Student: The target is a nucleotidyltransferase domain-containing protein from Verrucomicrobiota, possibly a single domain of it: MPRISEKQRLQLIEALAAFKPAVIYLFGSFGTPSQHQGSDMDIAFLPSVATDPVACFRIAGELTELFGRQVDLVNLTQASTVFAKEVLRTGTPIAADSPALQQQFEMLTLADYARLNEERQAVLAS

The starting binder is a nanobody: QVKLQESGGGLVQPGGSLRLSCASSVPLSSNLDMGWYRQAPGKQRELVAGIVGGDSTAYADSVKGRFTISRDDAKNTVFLQMNSLTTEDTAVYYCNAQRNEGEMLSVYWGQGTQVTVSS

Predicted complex (target, then binder):
């Protein structure tokens, strides 16, 4: 079963269109068997153009209105490696205009995460 | 949780002015962006004005030059000064706050205040 309706998917694509996202992820528990009453809709996106904070402010407000629930919005170019890894772990791509950029992002995130773990292990061993 | 309380709405004649206030339950300097939306009957809620990052302001084209958003950090309050009002400005005005909690943006709404522009 899809995690969101096709209507919701199209609404997300339209709302984020100004950022030309290479990929949009739905992450967290929404649309999964773990979803509970009042679960947030957690959205992450990988923009292809520079994002302006006022546009993000406008779009986040619009999304909460459209879906009638708390929507959390994450710009993946601004996310830490640890947070991006969590998006990949729990997330489902719901739209991908550039599969190549999506693949590059995912590979780099996993590689950076592995490097962080190696560095942490070296520090703790010293 | 951020709680928002709007005030200052009411009935005003065309060409008149109103000043809306939105008090926040948390300090404005804690990565809290604020703004105003409005919703006319039968229409989608739309952004009217916003203060983002403490100093970046933006306005809908329909209100530029007539509306001014400002903040008073000591009072945890954001204001919307609305001048040269027309009947097209009639709507429920909602205060909106967006709290940046590191990597995730959380959105909060006030209950709304009615503005009616009528002769």
């Amino acid at each position: 079963m899809p995690r969101i309706s096709e209507k919701q998917r199209l609404q997300l694509i339209e709302a984020l269109a100004a950022f030309k996202p290479a990929v949009i992820y739905l992450f967290g528990s929404f649309g999964t068997p773990s979803q509970h009453q009042g679960s947030d809709m957690d959205i992450a996106f990988l923009p292809s153009v520079a994002t302006d904070p006022v546009a993000c402010f406008r779009i986040a407000g619009e999304l909460t209105e459209l879906f009638g629930r708390q929507v959390d919005l994450v710009n993946l170019t601004q996310a830490s490696t640890v947070f991006a890894k969590e998006v990949l772990r729990t997330g489902t791509p719901i739209a991908a205009d550039s599969p190549a950029l999506q693949q590059q992002f995912e590979m780099l995130t996993l590689a950076d995460y592995a490097r962080l773990n190696e560095e942490r292990q070296a520090v703790l061993a010293s | 949780q951020v709680k928002l309380q709007e005030s200052g709405g009411g009935l005003v004649q065309p060409g008149g002015s109103l000043r809306l206030s939105c008090a926040s339950s948390v300090p404005l300097s804690s990565n809290l962006d604020m703004g105003w939306y409005r919703q006319a009957p039968g229409k989608q809620r739309e952004l009217v004005a916003g203060i983002v990052g403490g100093d970046s302001t933006a306005y809908a084209d329909s209100v530029k030059g007539r509306f001014t958003i400002s903040r008073d950090d000591a009072k945890n309050t954001v204001f919307l000064q609305m001048n040269s009002l027309t009947t097209e400005d009639t709507a429920v005005y909602y205060c909106n706050a967006q709290r940046n909690e590191g990597e995730m943006l959380s959105v909060y709404w006030g209950q709304g205040t009615q503005v009616t522009v009528s002769s």

Where is the site?

Tutor: It spans a helical stretch of the target from P53 to E65, strand residues D42 and V71 to N75, and nearby Q70, Q78, A79, S80 and F83. All structures and binding effects here are computed predictions, with none measured in a laboratory. The starting nanobody, our first parent sequence, has no reliable placement on the target. Its numbering is sequential and follows no antibody scheme.

Student: What does G35S+G50R+V52A do to the binder?

Tutor: It underperforms the parent sequence in silico. CDR1 gains a hydroxyl, while CDR2 gains a positive charge and loses some hydrophobic bulk. Neither version docks convincingly, so contacts cannot explain the result.

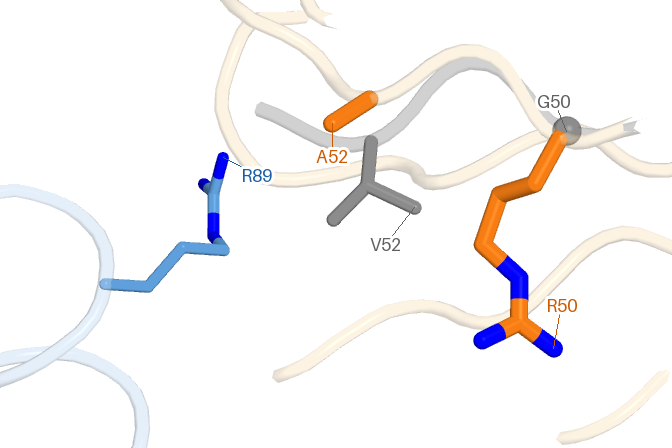
Binder changes V52A+G50R are overlaid near target R89, with old side chains gray, new ones orange and target residues blue. Dashes in these pictures mark polar contacts in a single prediction; the text goes by what most predictions agree on, which may be fewer bonds.

Student: And D33Y+N96T?

Tutor: Predicted binding is weaker. An aromatic ring replaces a CDR1 acid and threonine replaces an amide at the base of CDR3, with the placement still uncertain.

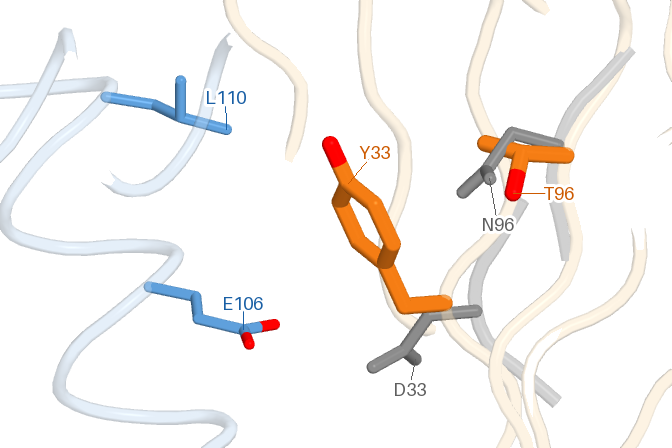
An overlay shows D33Y+N96T with target E106 and L110.

Student: What about D33N+L105T+S106G?

Tutor: This candidate is predicted to bind worse. It removes a CDR1 charge and trims two CDR3 side chains without settling on the target.

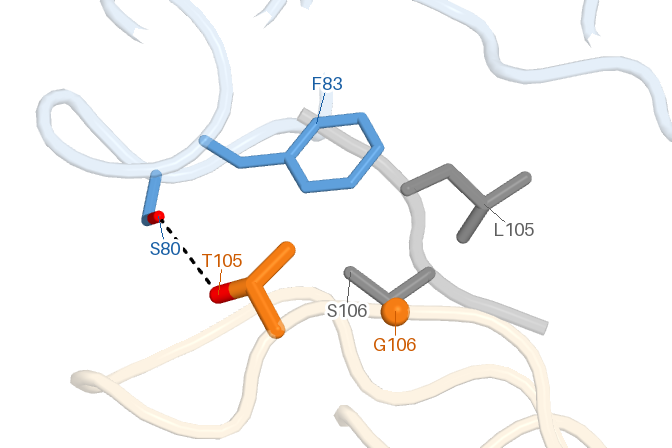
An overlay shows L105T+S106G with target S80 and F83.

Student: How does V107G fare?

Tutor: It underperforms in silico. Glycine removes a hydrophobic side chain and may loosen CDR3, but there are no dependable contacts to compare.

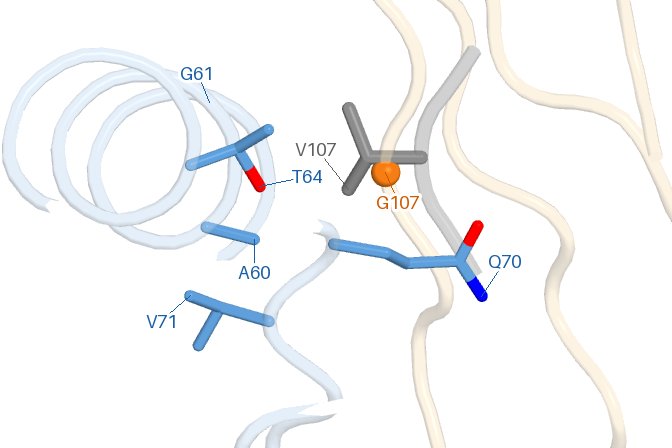
V107G is shown with target A60, T64 and Q70.

Student: And L105Y?

Tutor: Predicted binding is weaker than for the parent sequence. This CDR3 side chain becomes aromatic, and its position on the target remains unresolved.

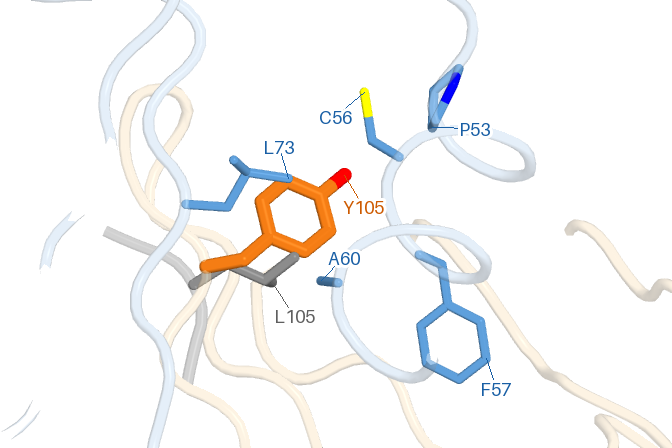
L105Y is shown with target C56, A60 and L73.

Student: What does V107Q do?

Tutor: It is predicted to bind worse, again without a trustworthy pose. Both glycine and a polar amide lose to valine, which may reflect a preference for a hydrophobic residue.

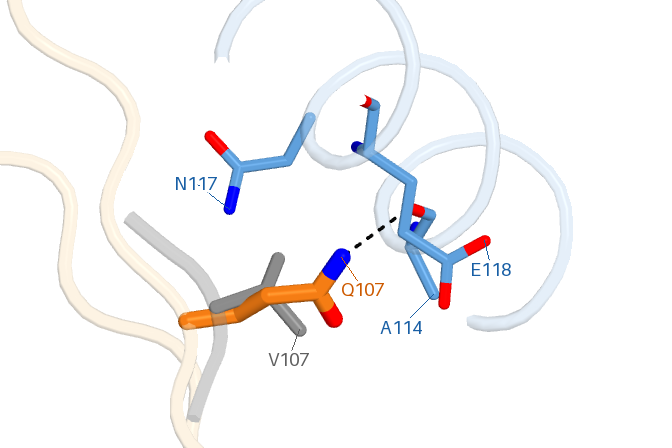
An overlay shows V107Q with target A114, N117 and E118.

Student: And D33W+M104H+L105F?

Tutor: The candidate underperforms in silico. Adding rings to CDR1 and CDR3 yields no defined interface, and the changes cannot be judged separately.

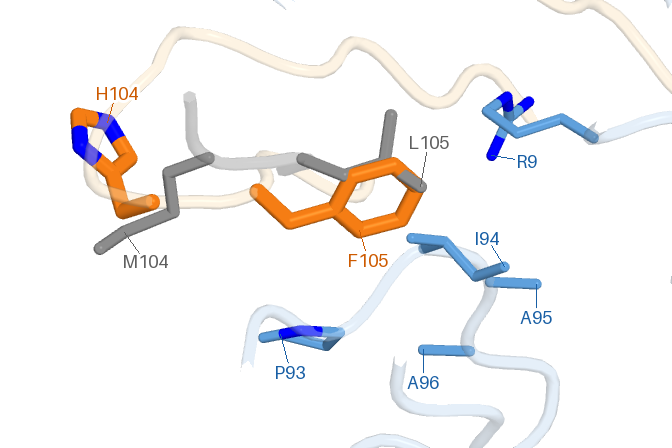
An overlay shows M104H+L105F with target R9, P93 and I94.

Student: What about L105F alone?

Tutor: Predicted binding is weaker. Phenylalanine keeps the position hydrophobic but alters its shape, and the docking is too uncertain to say why that matters.

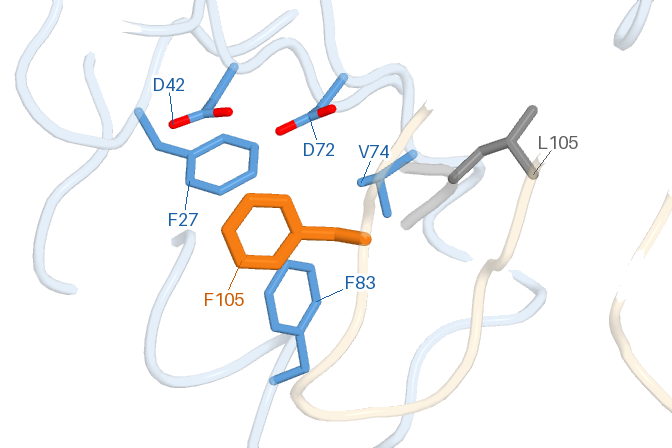
An overlay shows L105F with target D72, V74 and F83.

Student: And G50D+L105M+S106G?

Tutor: It is predicted to bind worse, so the starting design remains the parent sequence. An acid in CDR2 and more flexible residues in CDR3 leave the pose undecided.

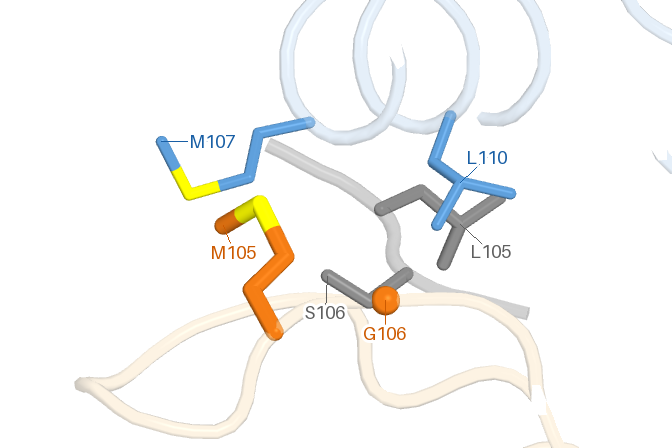
An overlay shows L105M+S106G with target M107 and L110.

Student: What happens with E103G?

Tutor: It outperforms the parent sequence in silico and takes its place. A credible pose now appears, with binder G103 in CDR3 lightly brushing target L73, V74, N75, Q78 and A79. Losing glutamate's bulk or charge, or gaining glycine's flexibility, plausibly lets the loop approach the target strand.

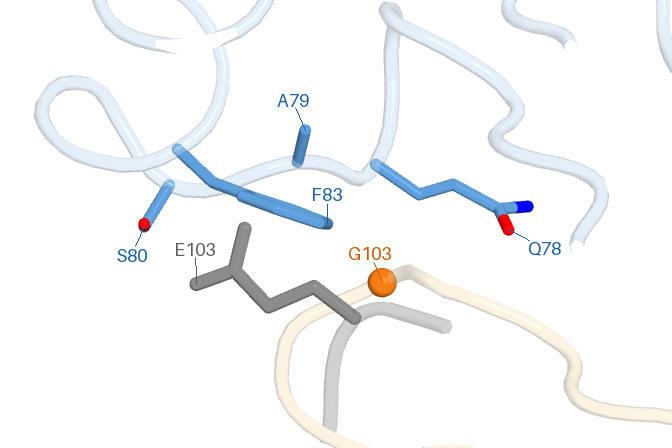
E103G is shown with target Q78, A79, S80 and F83.

Student: And G102D, next door?

Tutor: Predicted binding is stronger, and the change is kept. Glycine only grazes target A79, S80 and F83. Aspartate rests against S80 and F83 and hydrogen-bonds to both the side chain and backbone of S80. A short carboxylate suits such closely spaced donors, which probably outweighs the loss of binder Y37's contact with target G61.

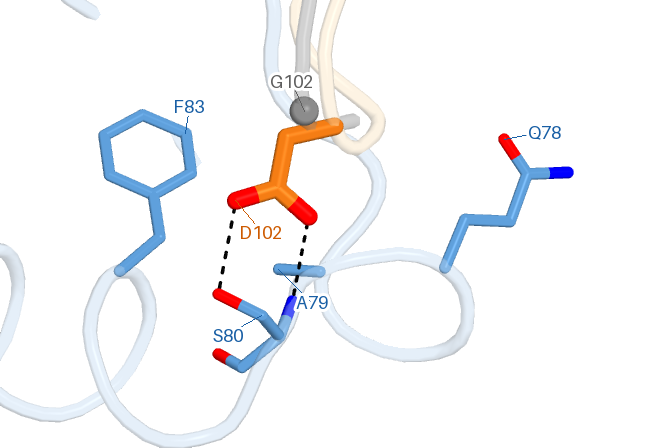
G102D is shown with target A79, S80 and F83.

Student: What does D33H+R99L+M104R do?

Tutor: It is predicted to bind better and becomes the parent sequence. Binder R104 keeps methionine's contacts with target D72, V74 and F83 and adds salt bridges to D42 and D72. Arginine's long stem suits the hydrophobic surface, and its charged tip suits the acids.

Binder residue 33 lies against target F57 before and after, while residue 99 has no lasting contact either way. Binder Y37 loses a hydrogen bond to the target R58 backbone, and binder L47 and A58 lose contact with target F57 and V54, respectively. The salt bridges are a plausible source of the gain, but no candidate isolates them.

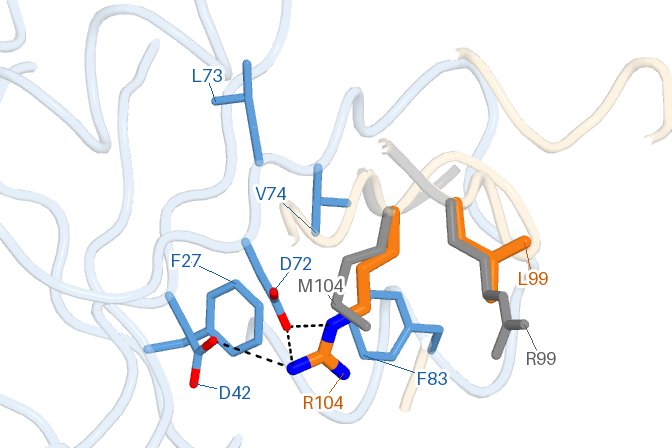
R99L+M104R is shown with target D42, D72, V74 and F83.

Student: How about N100V+L105Y?

Tutor: The pair outperforms the parent sequence in silico, and both are carried forward. Binder Y105 retains leucine's contact with target C56 and its backbone hydrogen bond to L73, and the larger ring also reaches A60. Binder residue 100 makes no steady contact in either form.

Elsewhere, binder D102 picks up target A79 and shows its S80 hydrogen bonds again. Binder R45 loses its salt bridge to target E65, and binder S106 its hydrogen bond to target D72. Since L105Y alone underperforms in the starting design, tyrosine may help only once the loop is seated, or N100V may contribute indirectly.

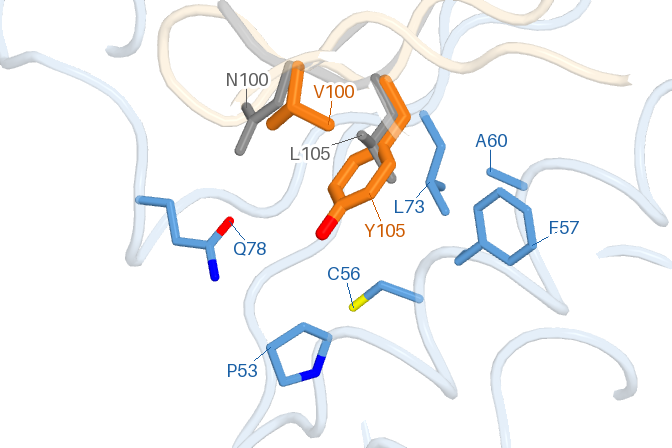
N100V+L105Y is shown with target C56, A60 and L73.

Student: What does G35Y do?

Tutor: Predicted binding is far weaker. Binder G35 in CDR1 just touches target F57, and with tyrosine the nanobody has no reliable pose. There is probably too little room for a ring.

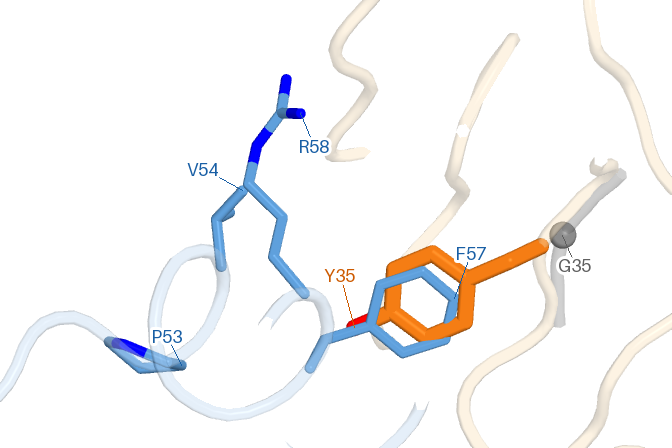
An overlay shows G35Y with target V54, F57 and R58.

Student: And S56N?

Tutor: Predicted binding is about the same, and the parent sequence stays. Either polar side chain only skims target V54 from CDR2, suggesting a peripheral position. A new hydrogen bond from binder W109 to target T64 brings no clear advantage.

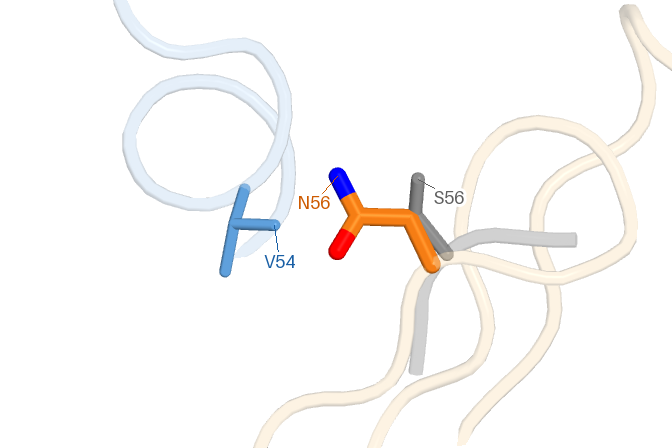
S56N is shown with target V54.

Student: What about H33R+G103H?

Tutor: It underperforms by a wide margin in silico. In the parent sequence, binder H33 lies against target F57, and binder G103 forms a backbone hydrogen bond with target N75. The candidate loses its defined placement, and either change could be responsible.

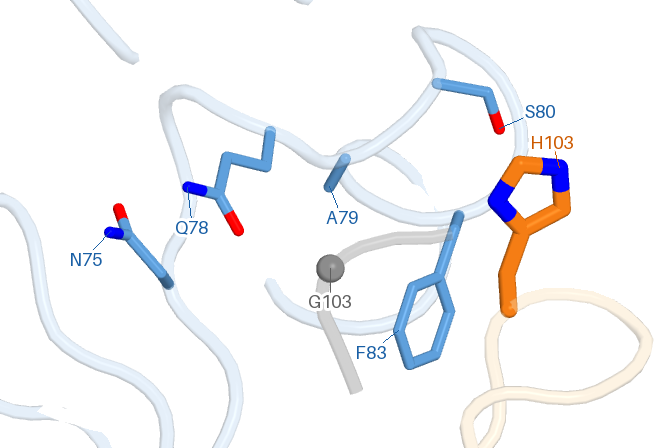
An overlay shows G103H with target N75, Q78 and A79.

Student: And Y59D+G103R?

Tutor: It is predicted to bind far worse, with no dependable pose. Binder Y59 in CDR2 has no steady target contact, whereas G103 pairs with target N75. Crowding at 103 would fit the glutamate, histidine and arginine results alike, although an indirect effect of Y59D remains possible.

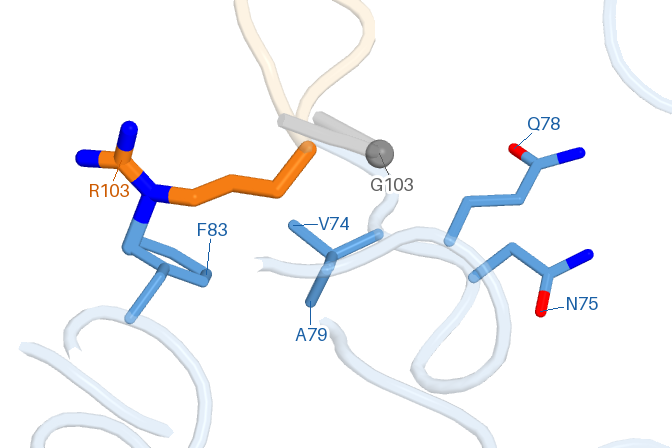
G103R is shown with target V74, N75 and Q78.

Student: Which design is best overall?

Tutor: The one carrying D33H+R99L+N100V+G102D+E103G+M104R+L105Y, which has a confidently modelled interface and is predicted to bind far better than the start: QVKLQESGGGLVQPGGSLRLSCASSVPLSSNLHMGWYRQAPGKQRELVAGIVGGDSTAYADSVKGRFTISRDDAKNTVFLQMNSLTTEDTAVYYCNAQLVEDGRYSVYWGQGTQVTVSS

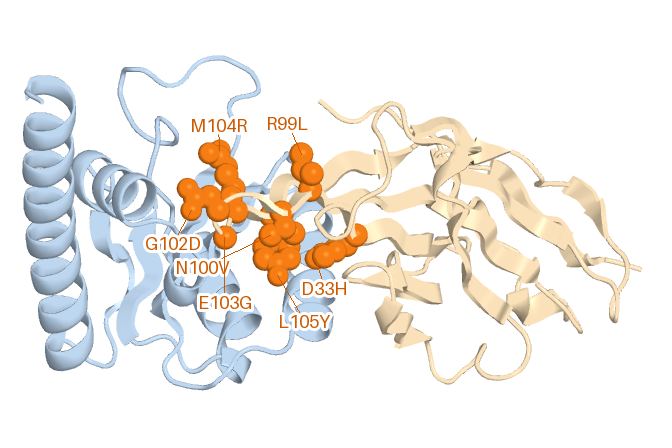
The final complex shows the target in pale blue and the binder in pale orange, with side chains that differ from the start as orange spheres.

Student: What does this target want from a binder?

Tutor: The predictions favor a CDR3 lying along the target strand, with backbone hydrogen bonds from binder G103, Y105 and V107 to target N75, L73 and Q70, respectively. They favor a short acceptor at 102 for target S80, glycine at 103, and a long positive side chain at 104 for target D42 and D72. In the seated loop, tyrosine at 105 covers target C56 and A60, and valine at 107 also meets A60.

On the target helix, F57 is met by binder H33, V52 and Q98, while framework residues Y37, R45, L47 and W109 cover target R58, G61, T64 and E65. The predictions argue against bulk at binder position 35 and probably 103 and, more tentatively, against trading V107 for glycine or a polar side chain.